How do you grip a protein surface that is oily in one place and charged a few residues away? This site on an ABM domain-containing protein from the fern family Pteridaceae mixes hydrophobic side chains, exposed backbone and acidic groups, and a binder must compete with water for every polar partner. All structures and binding changes described here are computational predictions, not experimental observations.

Target sequence: MQEACKHAFQELEAAPIVYSAPLTAPLFLCFNWNEVFEKYGFTDQTSSFHVVAFRSVRKRDTDENALTRINNVALEEARKSGGLVRYWAGRPNAQRQCLEASVWESRAAAERAARRPAYAEAMKEAATLYESYTLERYSITATVDHLPAFKLIDTTSRYI

The starting design, a 63-residue minibinder with three helices: MTEKEILLKKIIFYMKMITKYGGKAEEPKEEFLEVLKEESVEDLKKYEKQLYKQYKIVMRKNS

Each variant is built on the running best, initially this starting design.

## Variant 1: L36F and Q50A

Modeling suggests that with L36F and Q50A the binder loses affinity. Gln50, on helix 3, hydrogen-bonds to the target's backbone at Phe28 and Phe31 and rests against its Leu29; alanine gives all that up. Position 36, on helix 2, only grazes the target before and after. Either change could be responsible.

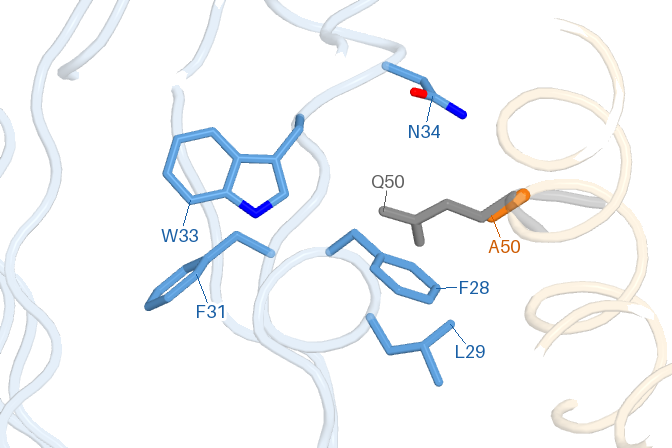
Q50A, with the old side chain in gray, the new one in orange and target residues including Phe28, Leu29 and Phe31 in blue. Each close-up shows one of several predicted models, with close polar atoms joined by dashes; the text follows the consensus of the predictions, so the two can differ.

## Variant 2: Q54E

The predicted outcome for Q54E, compared with the running best, is a wash. This helix 3 position trades a hydrogen bond to the target's Pro148 backbone for one to its Asn34, plausibly an even exchange. The change is not kept.

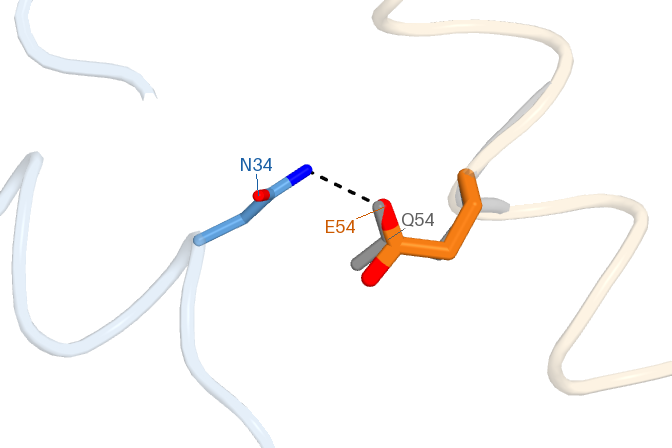
Q54E beside the target's Asn34, with the old binder laid onto the new pose.

## Variant 3: E39V and Q50G

The binder bearing E39V and Q50G is expected to engage the target about as tightly as the running best, which stays. Loop residue 39 loses its hydrogen bond to the target's Ser20, and Gln50's contacts disappear. New bonds from the binder's Gly50 backbone and Gln54 to the target's Asn34 may compensate.

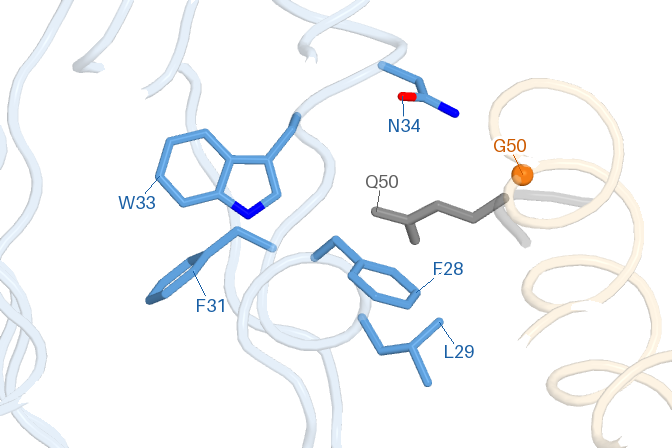
Q50G near the target's Phe28, Leu29, Phe31 and Asn34.

## Variant 4: D43N

Computed binding strength for D43N seems level with the running best. Asp43, on helix 3, leans on the target's Pro16, which asparagine only brushes. Neither that contact nor the charge appears to matter much, and aspartate stays.

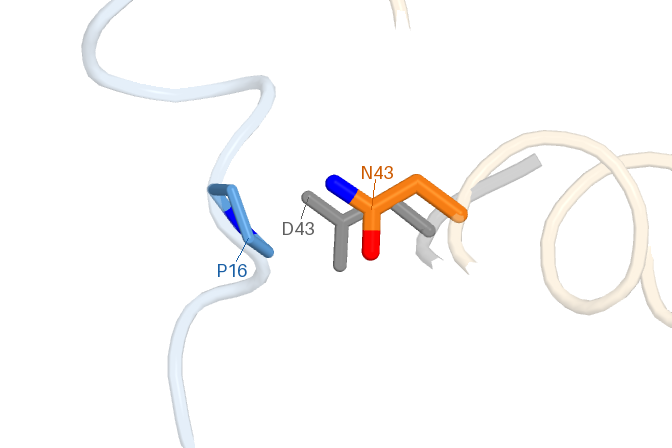
D43N next to the target's Pro16.

## Variant 5: Y47P

The modeled effect of Y47P on binding is essentially nil. Tyr47, on helix 3, packs against the target's Ile17 and bonds to its backbone. Proline does neither, but the binder's Gln50 and Gln54 settle onto the target's Phe28, perhaps offsetting the loss. Tyrosine is retained.

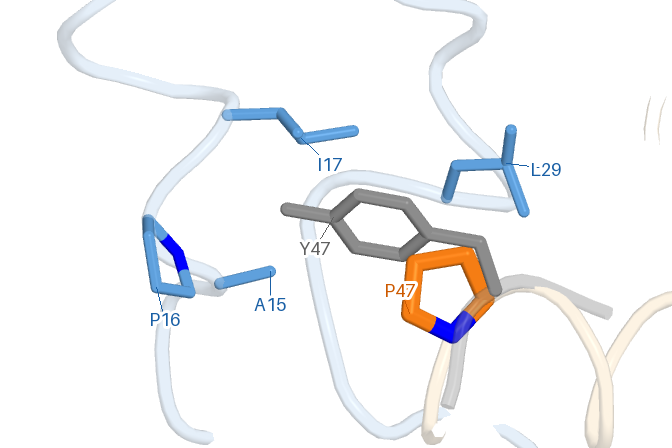
Y47P among the target's Ala15, Pro16, Ile17 and Leu29.

## Variant 6: E31V and L36G

With E31V and L36G, modeling suggests a drop in affinity, and no reliable bound arrangement emerges. Both original residues merely skim the target, so their contacts explain little. Glycine's flexibility may destabilize helix 2, though its effect is not isolated.

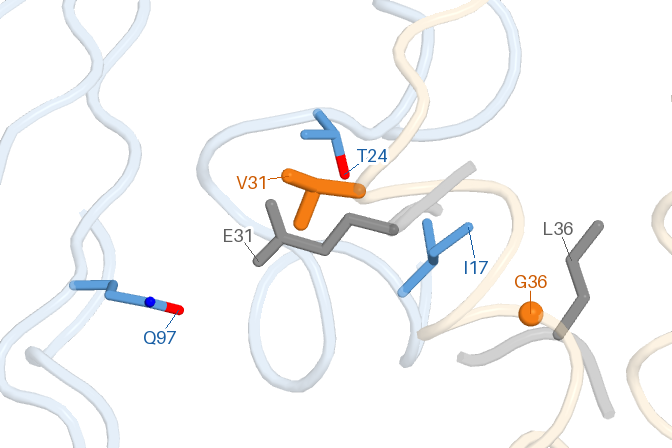
E31V and L36G with the target's Ile17, Thr24 and Gln97.

## Variant 7: V35M and K53Q

For V35M and K53Q, the predicted outcome against the running best is a loss. On helix 2, methionine covers the target's Ser20 and Ala21 just as valine does. On helix 3, neutral glutamine cannot replace Lys53's salt bridge to the target's Glu38, one possible source of the decline.

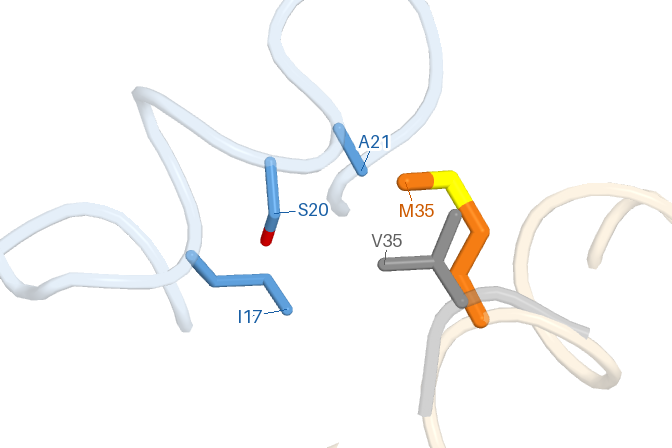
V35M facing the target's Ile17, Ser20 and Ala21.

## Variant 8: F32L, L51E and R60A

A binder carrying F32L, L51E and R60A is predicted to hold less tightly than the running best, and cannot be placed with confidence. The changes shrink Phe32, which spans a target patch including Ile17, Ala21 and Pro26; put a charge where Leu51 meets the target's Phe28 and Leu29; and remove Arg60's salt bridge to the target's Asp145. Any of these could hurt.

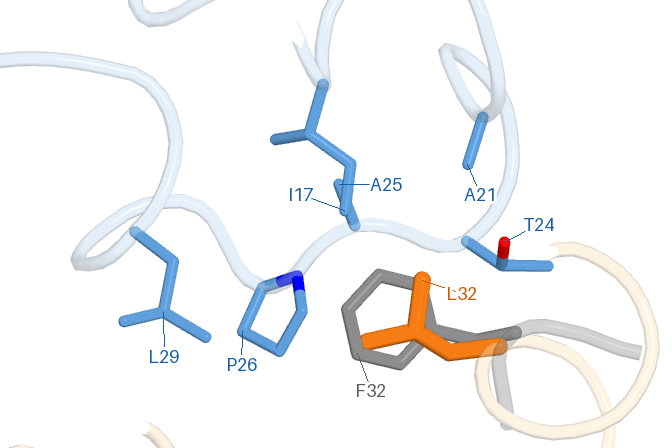
F32L at the target patch containing Ile17, Ala21, Pro26 and Leu29.

## Variant 9: Q50F

Predicted binding strength for Q50F is far higher than for the running best. Glutamine's hydrogen bonds to the target backbone give way to a ring nestled against the target's Ala14, Ala15, Pro16, Phe31 and Asn32. The whole binder shifts, bringing its helix 1 residue Ile18 onto the target's Phe28 and Leu29. Burying these nonpolar surfaces probably drives the gain. This becomes the running best.

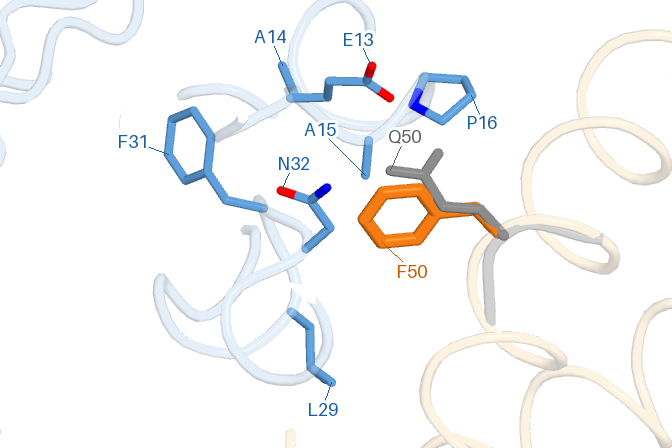
Q50F among the target's Ala15, Pro16, Phe31 and Asn32, with the old binder laid onto the new pose.

## Variant 10: A25T and K61A

A25T and K61A make no real difference to modeled binding and are set aside. Loop position 25 touches the target's Phe28 either way. On helix 3, Ala61 still reaches the target's Leu147 but drops lysine's contacts with Glu38 and Asp145 there, which seem dispensable.

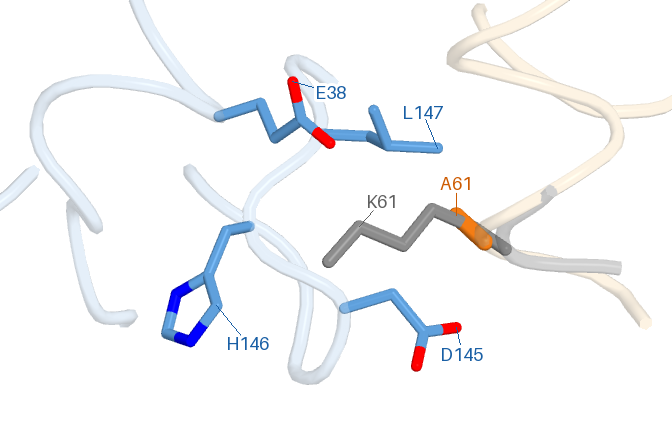
K61A near the target's Glu38, Asp145 and Leu147.

## Variant 11: A25I, E31D and Y47K

Modeling suggests that A25I, E31D and Y47K together cost a great deal of affinity. Residue 25 leaves the target's Phe28, and residue 31 withdraws from its Thr24. Lys47 finds the target's Ser20 but lacks tyrosine's contacts with its Ala15 and Leu29 backbone. The damage may be cumulative.

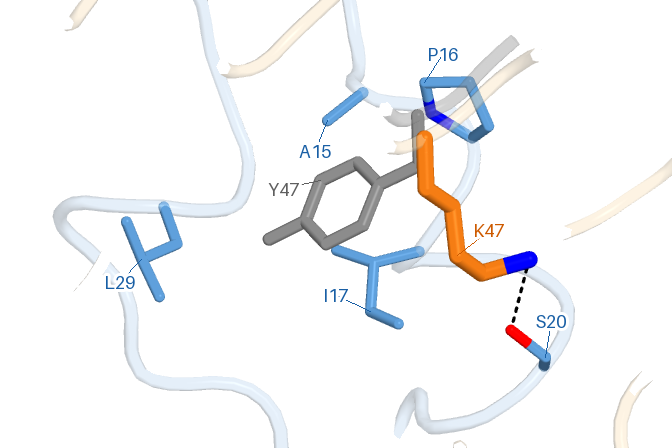
Y47K with the target's Ala15, Ile17, Ser20 and Leu29.

## Variant 12: F32Y

Relative to the running best, F32Y comes out as a predicted loss. This helix 2 ring touches the same target residues as before, while the binder's Tyr47 loses its backbone hydrogen bond to the target. The added hydroxyl may sit poorly on a largely nonpolar patch.

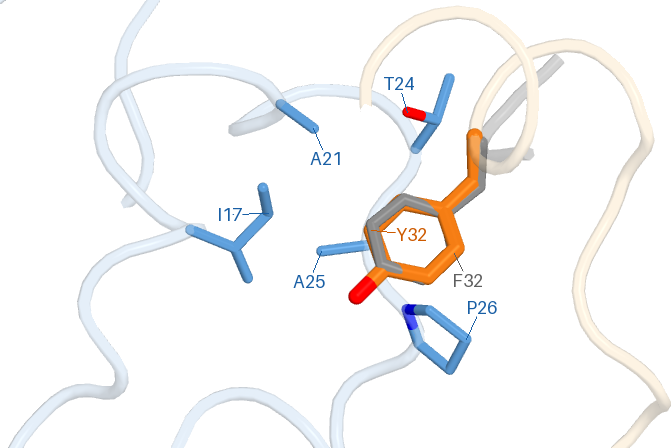
F32Y against the target's Ile17, Ala21, Thr24, Ala25 and Pro26.

## Variant 13: F32K, E39Y and Q54E

With F32K, E39Y and Q54E, the binder is expected to engage far less tightly, and its position becomes uncertain. A charge on Phe32's oily patch is a likely culprit. However, Glu39's hydrogen bond to the target's Ser20 is also at stake, and Glu54 could repel the target's Glu35, glutamine's partner.

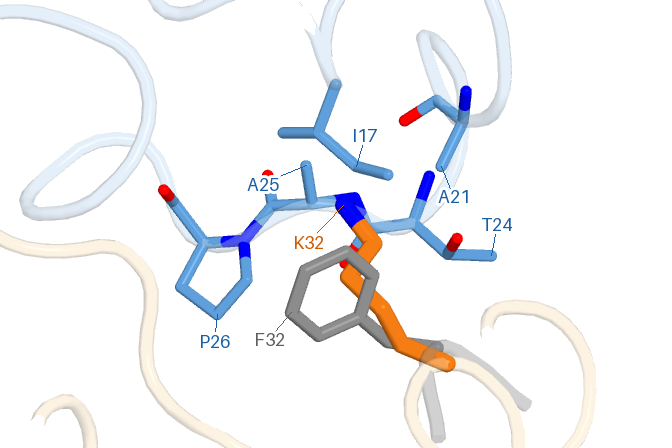
F32K near the target's Ile17, Ala21 and Pro26, with the variant laid onto the earlier design's pose.

## Variant 14: F50Y

Computed binding strength for F50Y is far lower than for the running best. Tyrosine hydrogen-bonds to the target's backbone at Phe31 and Asn32 but loses packing against its Ala14 and Phe31. The binder's Tyr47 and Gln54 also lose bonds to the target backbone. Accommodating the hydroxyl apparently costs more than its new bonds repay.

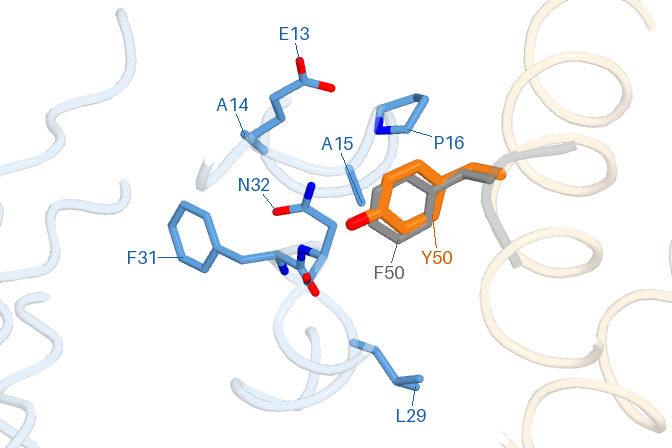
F50Y among the target's Ala14, Pro16, Phe31 and Asn32.

## Variant 15: I18R, K46A and R60K

The modeled result of I18R, K46A and R60K is weaker binding. Arg18 keeps isoleucine's contact with the target's Phe28 but not its Leu29, and Lys60 misses arginine's salt bridge, now to the target's Glu38. These look more costly than the change at 46, on helix 3, where alanine still meets the target's Pro16.

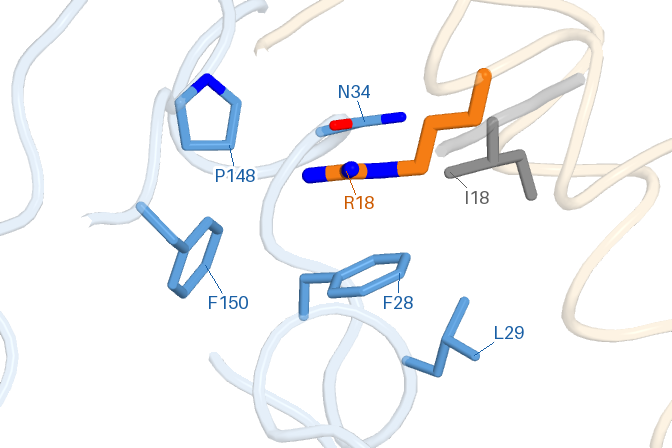
I18R beside the target's Phe28 and Leu29.

## Variant 16: Y47V, Q54L and I57R

Upon Y47V, Q54L and I57R, modeling suggests a steep fall in affinity. Val47 retains only the target's Ile17, and Leu54 cannot make glutamine's hydrogen bonds to the target's Asn34 and Glu35. Arg57 gains a salt bridge to the target's Glu38, seemingly too little to offset the losses along helix 3.

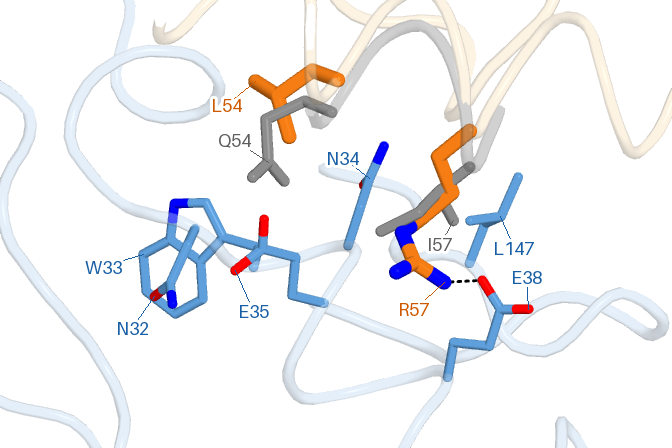
Q54L and I57R facing the target's Asn32, Asn34, Glu35 and Glu38.

## Variant 17: K24Q

For K24Q, the predicted outcome is a tie, so the running best stands. Lys24, in a binder loop, scarcely reaches the target's Phe150, whereas glutamine rests on its Phe28 and bonds to its backbone at Pro148 and Phe150. Contacts lost by the binder's Lys61 may cancel the benefit.

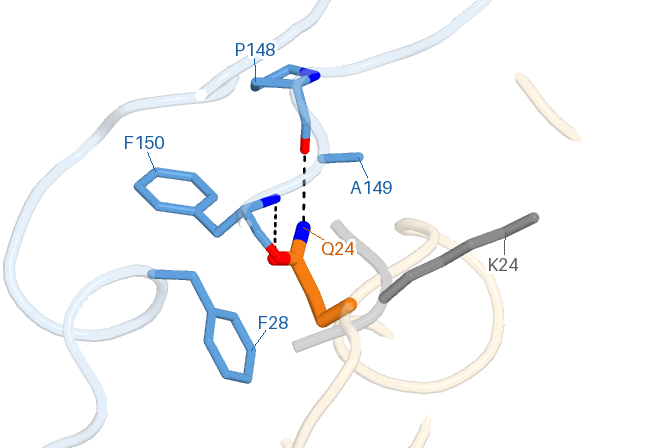
K24Q with the target's Phe28, Pro148 and Phe150.

## Variant 18: K24Q, A25E and K46A

The binder bearing K24Q, A25E and K46A is predicted to engage more tightly than the running best. Gln24 makes the same backbone bonds, residue 25 moves from the target's Phe28 to its Lys151, and Ala46 stays against its Pro16. Opposite charges may favor Glu25, although no salt bridge appears. Since K24Q alone is neutral, the gain seems to need at least one companion. All three carry forward.

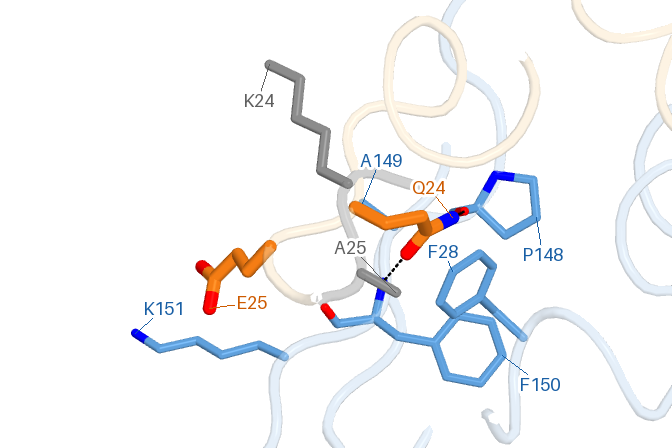
K24Q and A25E alongside the target's Phe28, Pro148, Phe150 and Lys151.

## Variant 19: I12F and K61A

Modeled binding strength with I12F and K61A is higher than for the running best, and both are kept. Position 12, on helix 1, makes no lasting target contact with either side chain. Ala61 retains the target's Leu147 but loses a backbone bond to its Val144, while the binder's Gln24 adds packing against the target's Phe150. These contacts do not clearly explain the gain; Phe12 might act through the binder's own fold.

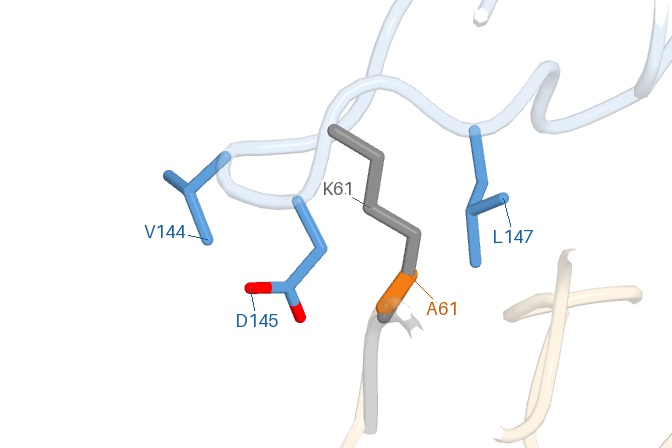
K61A near the target's Val144, Asp145 and Leu147.

## What this target wants

The best design overall carries I12F, K24Q, A25E, K46A, Q50F and K61A. Its interface is modeled with confidence, and its predicted binding is far better than the starting design's.

Final sequence: MTEKEILLKKIFFYMKMITKYGGQEEEPKEEFLEVLKEESVEDLKAYEKFLYKQYKIVMRANS

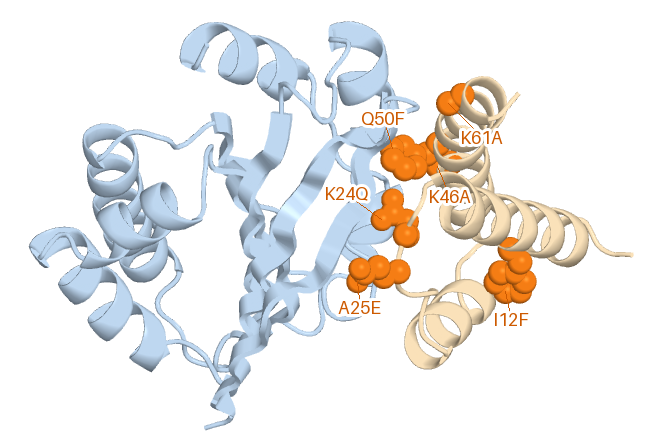
The final complex, with the target in pale blue, the binder in pale orange and side chains that differ from the start as orange spheres.

Above all, the predictions favor two phenylalanines on the binder: Phe50 against the target's Ala15, Pro16, Phe31 and Asn32, and Phe32 across its Ile17, Ala21 and Thr24 to Pro26. Hydrophobic residues on helix 1, notably Ile18, cover the target's Phe28 and Leu29.

Around that packing, the favored design places polar groups where they have partners: Gln54 at the target's Asn34 and Glu35, Arg60 at its Glu38, Gln24 along its strand backbone and Glu25 beside its Lys151. Alanine suffices at binder positions 46 and 61. These preferences, like that for Ile18, rest mostly on combined changes and are less certain.

The predictions argue most clearly against tyrosine at binder positions 32 and 50, and more tentatively against charges at 18, 32 and 47 or glycine at 36. On this surface, an extra hydrogen bond or salt bridge is not expected to help if it comes at the expense of the surrounding fit.